Side-chain swaps in a minibinder against a bacterial ribosome-associated protein

The target was a ribosome-associated protein from bacteria.

Target sequence: MSEFTLNSGDEYIELYKVLKAEGMTSAGAEAKHAIAEGLVLVNNEVETRKRKKLLPGDLVSFNGETVKIVAAQ

Starting binder sequence: SNYIFEDLLESIKDAQMYVRILKDSEDPKDKKTYKQFKALLKEAEANIDTKDDDIYAAQSQKFMNVFMANSKLAKERRAAQ

Here is the predicted structure of the unmutated complex.
């Protein structure tokens, strides 16, 4: 399970940006499409809000890969 | 519709990054993908000032089709970081 570390000073990251940053999708457009189609899970539940705010401790799953959001430091 | 135009601008930025990454690749598939992005960027340049959400959405769809067809680009983006 990979970890995505929030940038210093950020309290959250939007869901589609995690998919893009982790290379789970090739671009933001692909991430938004996957989310809208119900292919992405947040905390093991389908999430269709492309700009869902993710906090430390949240889990993002797509295509069999899971990433945990962690605080900066 | 702020998100429609904003989404197109993001796709343009992503495509510009992949043009830079793929520019010197000798892989024939990468050369084809490079040409596809170059053509779409030129088209988007011509369409950016139309203020027509249907045109913007259609352009974004064309970018999305190329992104989805090239799953290995995600790995190259990570390596470039």
């Amino acid at each position: 399970m990979s970890e995505f570390t929030l940038n210093s000073g950020d309290e959250y990251i939007e869901l589609y940006k995690v998919l893009k940053a982790e290379g789970m999708t090739s671009a933001g457009a692909e991430a938004k499409h996957a989310i809208a189609e119900g292919l992405v899970l947040v905390n093991n539940e389908v999430e269709t809000r492309k700009r869902k705010k993710l906090l430390p401790g949240d889990l993002v799953s797509f295509n069999g890969e899971t990433v945990k959001i962690v605080a900066a430091q | 519709s702020n998100y429609i135009f904003e989404d197109l601008l993001e796709s343009i930025k992503d495509a510009q990054m992949y043009v830079r990454i793929l520019k010197d690749s000798e892989d024939p598939k990468d050369k084809k993908t490079y040409k596809q992005f170059k053509a779409l960027l030129k088209e988007a340049e011509a369409n950016i000032d139309t203020k027509d959400d249907d045109i913007y959405a259609a352009q974004s769809q064309k970018f999305m089709n190329v992104f989805m067809a090239n799953s290995k680009l995600a790995k190259e983006r990570r390596a470039a970081q």

All structures and outcomes described here were computed from a model, and however plausible, none was checked by experiment.

Round 1 made the swaps E6S/D14I in the binder's first helix. E6 only grazed target R51, while D14 formed a salt bridge with target K20, rested against A27 and hydrogen-bonded to the G28 backbone. The pair was predicted to be severely damaging, and the binder could no longer be placed reliably. Isoleucine cannot make the polar contacts of D14, a likely cause, though the two swaps were not separated.

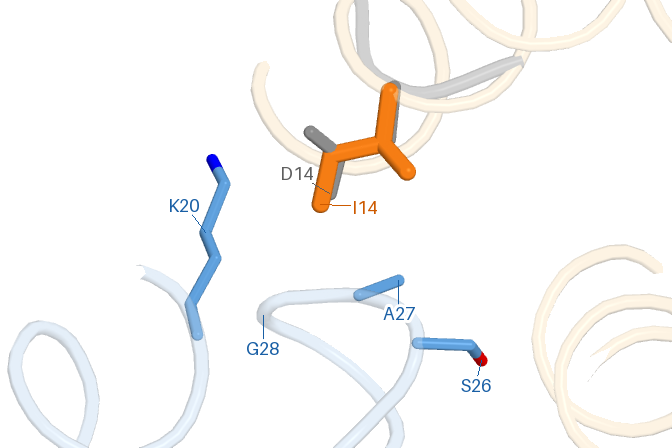
D14I overlaid on the earlier pose, with the old side chain gray, the new one orange and target K20, S26, A27 and G28 blue. Here and below, any dashes link polar atoms that lie close in one sampled model; the text follows the consensus of the predictions, so the two can differ.

Round 2 tried F67L in the binder's third helix, where the phenylalanine lay against target A27 and A29 and its backbone hydrogen-bonded to S26. The variant was expected to be a much weaker binder, and no dependable binding mode emerged. Leucine is also hydrophobic, so this patch of small target residues probably needed the breadth of the ring.

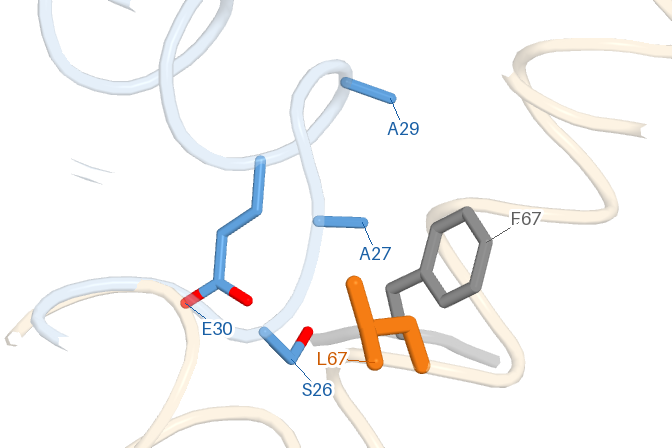
F67L overlaid on the earlier pose, beside target S26, A27, A29 and E30.

Round 3 combined D7S/R78L. D7, in the first helix, lay along target K32 and formed salt bridges with it and R51. R78, in the third, touched target E22 and G23 and hydrogen-bonded to the E22 backbone. Together the swaps were predicted to be strongly deleterious, leaving the binder's position uncertain. Each removed a charged group with a polar partner, so either could have been responsible.

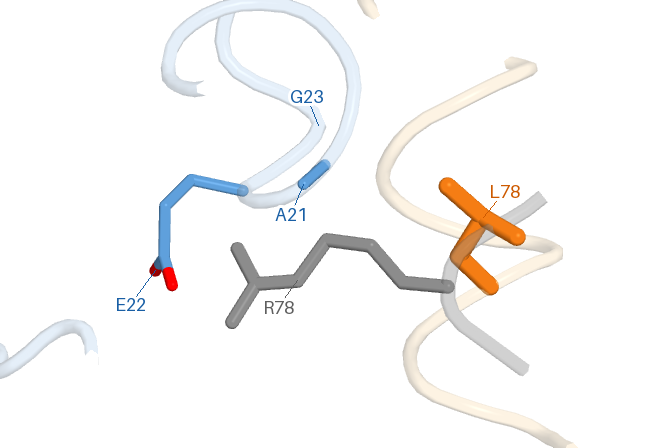
R78L near target A21, E22 and G23.

In round 4 the swap was M64L, at a third-helix methionine that sat on target A29 and H33. This was predicted to be highly beneficial, and the variant became the running best. Leucine kept those contacts and added target E30, although binder R78 stopped leaning on target E22. A branched, less flexible hydrophobic side chain may have fitted this face of the target helix more snugly.

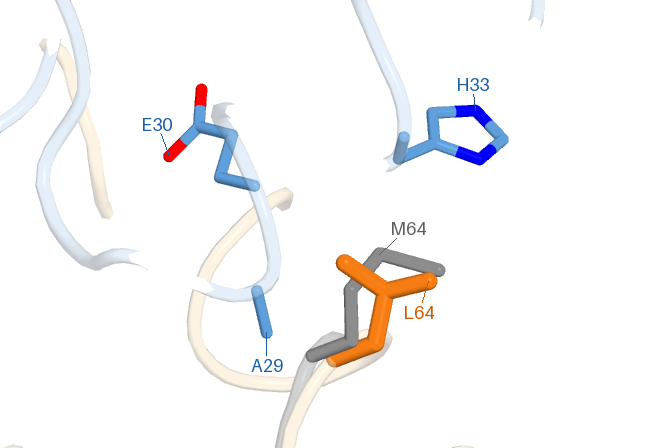
M64L with target A29, E30 and H33.

Round 5, carrying L64 forward, tested D14M alone, replacing the aspartate that engaged target K20, A27 and the G28 backbone. A far weaker binder was expected, and the model found no convincing complex. Both hydrophobic replacements here had now accompanied the same result, which suggested that the site needed a carboxylate able to serve the lysine and the backbone together.

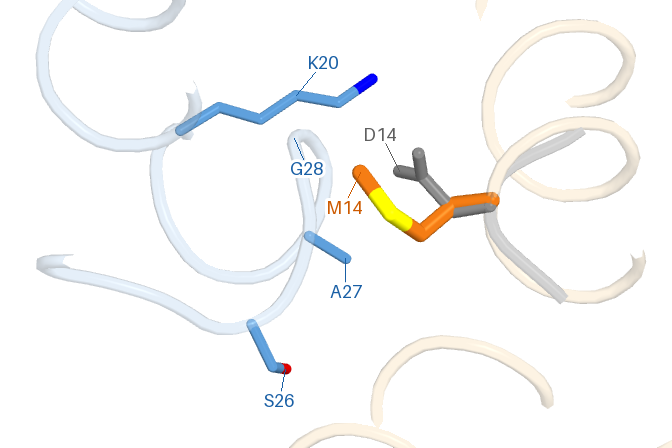
D14M overlaid on the earlier pose, with target K20, S26, A27 and G28.

Round 6 introduced K35R/A74L, in the second and third helices respectively. Neither old residue made a lasting target contact in the running best. The pair was predicted to be advantageous, and both swaps were kept. R35 still made no consistent contact, but L74 reached target S26, and neighbouring binder K75 settled onto target T25 and S26. Binder E10 lost its salt bridge to target K20. Better coverage of the target loop seemed the likeliest explanation, though neither swap was tested alone.

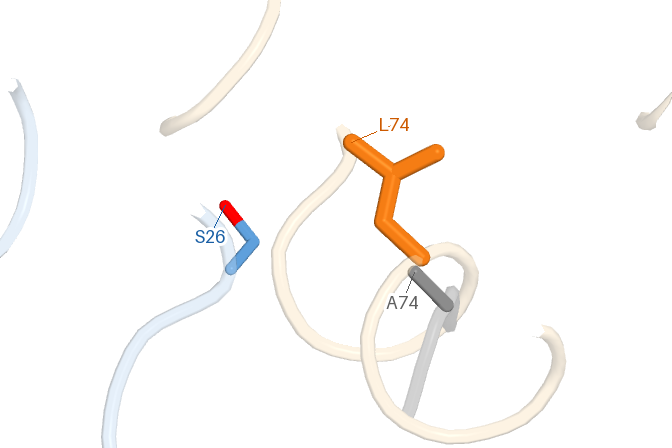
A74L beside target S26.

Round 7 made Y3Q/L74Q. Y3, in the binder's N-terminal loop, rested on target R51, and L74 on target S26. The combination was predicted to be very damaging. The binder shifted, with Q3 only brushing R51 and Q74 finding no steady partner. Binder D7 lost its salt bridge to R51, and binder K75 left target T25 and S26. Trading hydrophobic surface for polar amides may have loosened either end of the interface, or both.

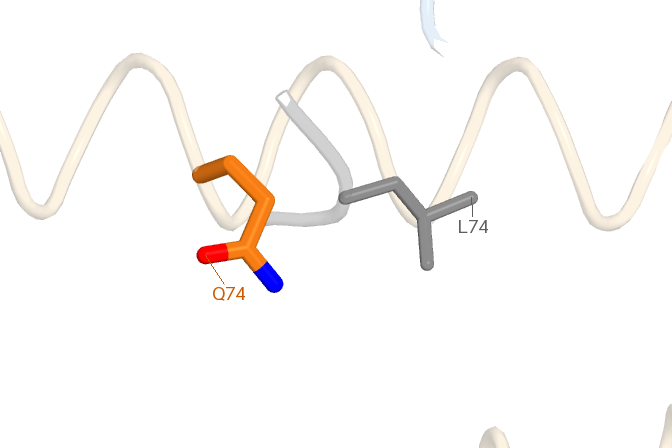
L74Q, with the earlier binder overlaid on the new pose.

Round 8 changed the same leucine on target S26 by itself, as L74H. This variant was expected to be a much weaker binder than the running best. Histidine still touched S26, but binder F67 lost its backbone hydrogen bond to that serine, and binder K75 came off target T25 and S26. The flat, polar ring apparently failed to seat its neighbours as leucine had.

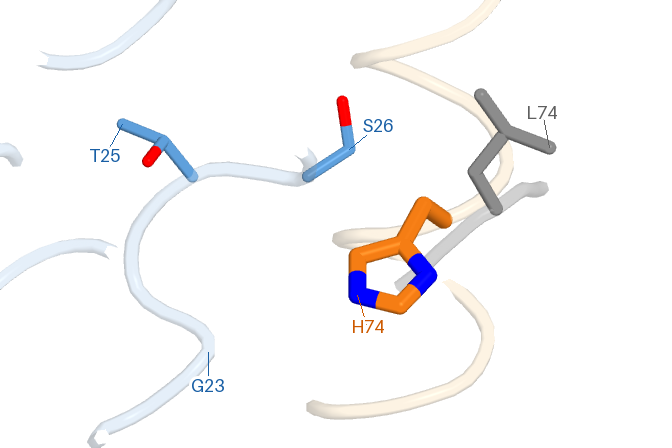
L74H near target G23, T25 and S26.

Round 9 turned to the first helix with E10I, where the glutamate formed a salt bridge with target K32. The swap was predicted to be severely deleterious, and no trustworthy placement remained. Isoleucine offers a lysine no compensating charge, so the acid was probably an important anchor on this basic part of the target.

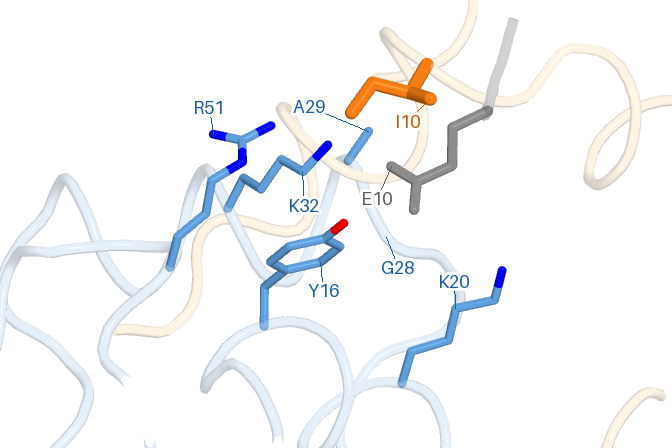
E10I overlaid on the earlier pose, among target residues including Y16, K20, K32 and R51.

Round 10 paired Y3Q/E10I, replacing the tyrosine on target R51 and the glutamate bridged to target K32. The prediction was for a far weaker binder. The binder moved on the target, neither new residue held a contact, and binder F67 lost its hydrogen bond to target S26. E10I had been harmful enough alone that this said little about Y3Q.

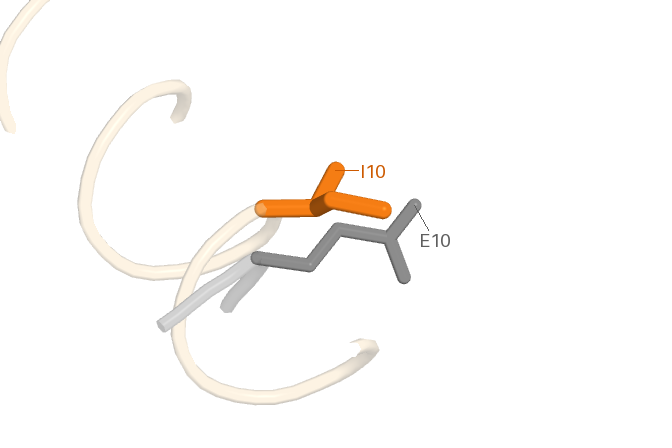
E10I, with the earlier binder overlaid on the new pose.

Round 11 tried L64K at the leucine lying across target A29, E30 and H33. It was predicted to be highly damaging. Lysine still touched A29 and H33, but lost E30 instead of pairing with its charge. Binder F67 gave up its hold on target A29 and its hydrogen bond to S26, and new contacts from binder E10 to target Y16 and binder R78 to target S26 did not compensate. With methionine and leucine both faring better, the site appeared to prefer an uncharged, hydrophobic side chain.

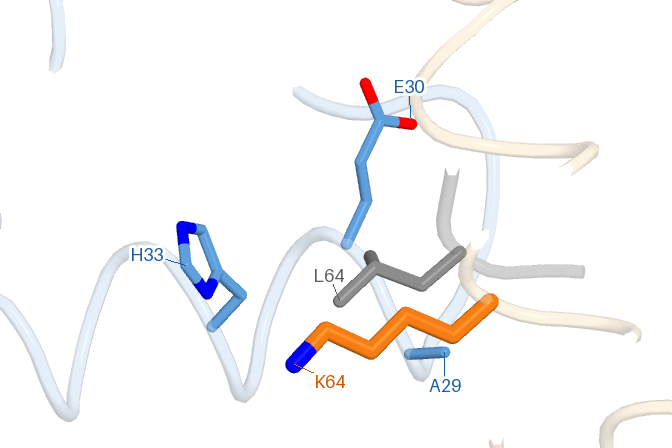
L64K with target A29, E30 and H33.

Round 12 made K75R, at the third-helix lysine that lay against target T25 and S26. The variant was expected to be a stronger binder and took over as the running best. Arginine touched the same residues, and the salt bridge from binder E10 to target K20 returned. The broad guanidinium group may have suited the loop better, but the unchanged local contacts did not explain the gain.

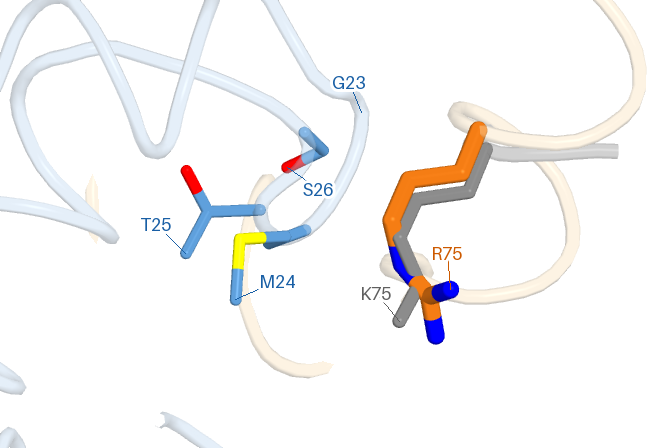
K75R alongside target G23, M24, T25 and S26.

With R75 in place, round 13 tested Y18I. This first-helix tyrosine leaned on target S26 and hydrogen-bonded to its backbone. The swap was predicted to be strongly deleterious. I18 made no lasting contact, binder F67 lost its own hydrogen bond to S26, and binder L64 left target E30. Binder R75 lost target T25 while gaining a salt bridge to target E65. Isoleucine presumably lacked the reach and the hydroxyl needed to hold the loop.

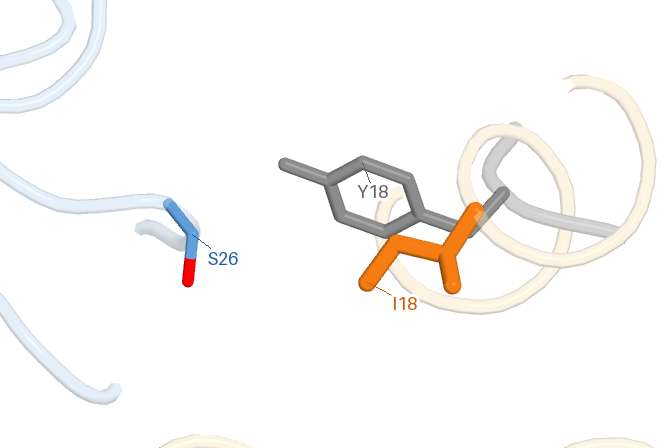
Y18I beside target S26.

Round 14 combined F67T/R75F in the third helix. F67 covered target A27 and A29 and bonded through its backbone to S26, while R75 lay on target T25 and S26. A much weaker binder was expected, with no well-defined complex. Given the earlier F67L result, losing the ring at position 67 could have sufficed, and the effect of R75F remained unknown.

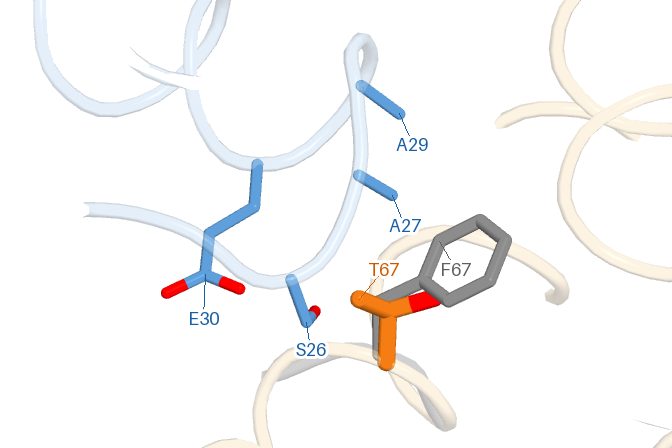
F67T overlaid on the earlier pose, with target S26, A27, A29 and E30.

Round 15 made Y18N, again at the tyrosine that touched target S26 and bonded to its backbone. This was predicted to be severely damaging, and the model could not settle on a binding mode. Asparagine can form hydrogen bonds but is much shorter. Since a smaller hydrophobic residue had also fared badly, tyrosine probably mattered for carrying a donor all the way to the loop.

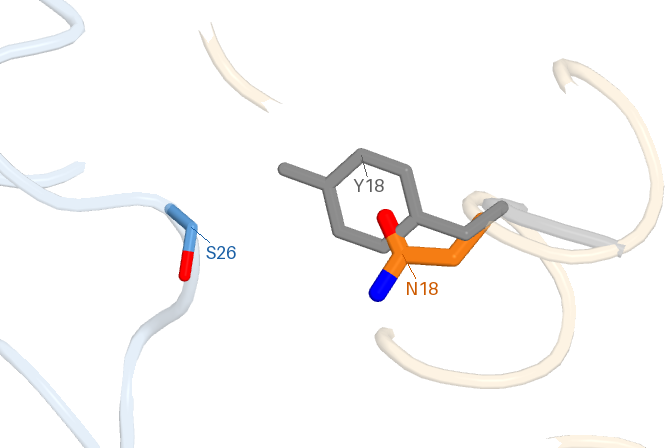
Y18N overlaid on the earlier pose, near target S26.

In round 16 the swap was E10W, at a glutamate that now bridged both target K20 and K32. The result was expected to be a far weaker binder. Tryptophan rested against target Y16, and binder D14 gained packing against K20, but the salt bridges from position 10 were gone. As with isoleucine, hydrophobic surface seemed a poor substitute for charge pairing.

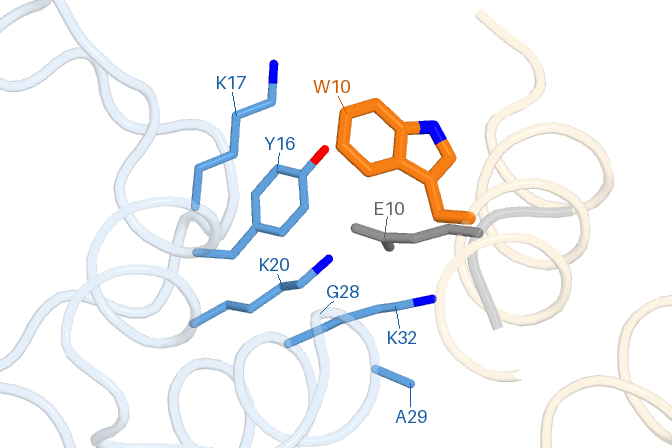
E10W among target residues including Y16, K20 and K32.

Round 17 tried L74E at the leucine resting on target S26. The change was predicted to be highly deleterious. Glutamate found no stable partner, binder R75 came away from target T25 and S26, and binder E10 lost its bridge to target K20. Every variant with a polar residue here had lost the contacts of position 75, suggesting that leucine helped hold this stretch of helix against the loop.

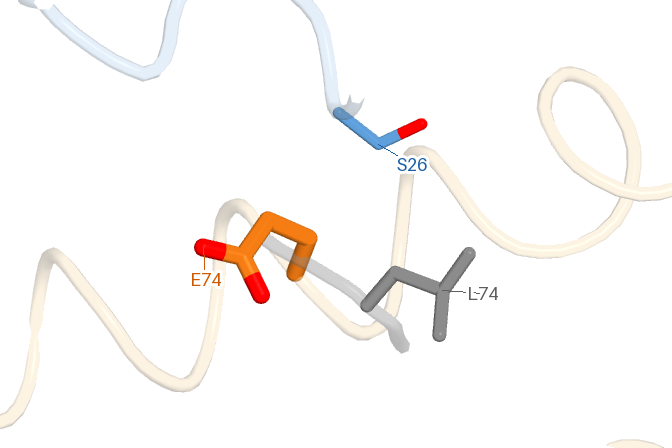
L74E beside target S26.

Round 18 made D7W/M68I. D7 lay against target K32 and formed salt bridges with it and R51, while M68, in the third helix, touched target H33. The pair was predicted to be deleterious, though less so than the other losses. W7 packed against target K32 and K50 without the salt bridges, and I68 kept H33. Binder R75 gained target M24, but binder Y3, E10 and L64 lost their links to target R51, K20 and E30, respectively. The missing charge was a plausible cause, although M68I could have contributed.

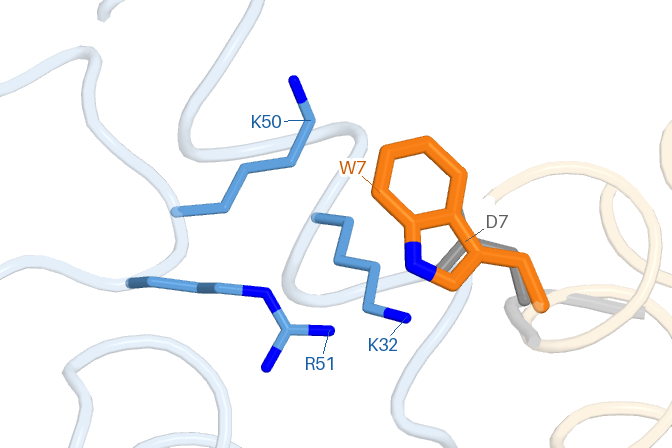
D7W with target K32, K50 and R51.

The best design overall was the one from round 12, carrying K35R/M64L/A74L/K75R, and it was expected to be a much stronger binder than the start.

Final binder sequence: SNYIFEDLLESIKDAQMYVRILKDSEDPKDKKTYRQFKALLKEAEANIDTKDDDIYAAQSQKFLNVFMANSKLLRERRAAQ

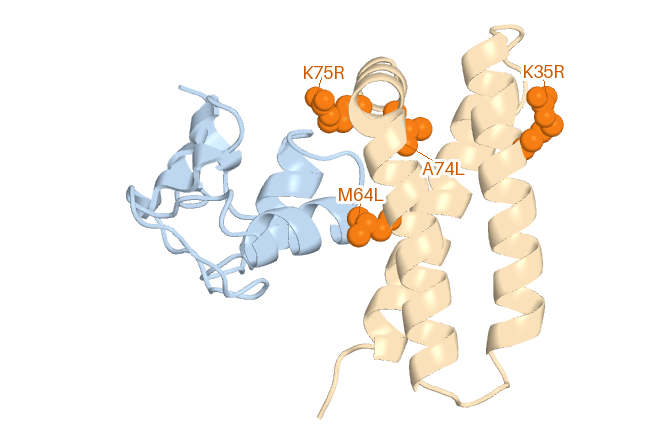
The final complex, with the target pale blue, the binder pale orange and the side chains that differ from the start as orange spheres.

Taken together, the predictions favored an acidic first helix facing the target's basic residues. Binder D7 paired with target K32 and R51, E10 with K20 and K32, and D14 with K20 and the G28 backbone. Single swaps supported the need for acids at positions 10 and 14, while D7 was only changed alongside other residues, as was binder Y3 on target R51. The final model also showed a salt bridge from binder E6 to target R51 and a hydrogen bond from binder S71 to target E30, neither tested in isolation.

Around the target's T25 to A27 loop and the helix that follows, the predictions favored a binder with tyrosine at 18 to reach the backbone, phenylalanine at 67 to cover the alanines, leucines at 64 and 74, and arginine over lysine at 75. They argued against trading the acids for hydrophobic residues, shrinking Y18 or F67, or putting polar or charged side chains in place of either leucine.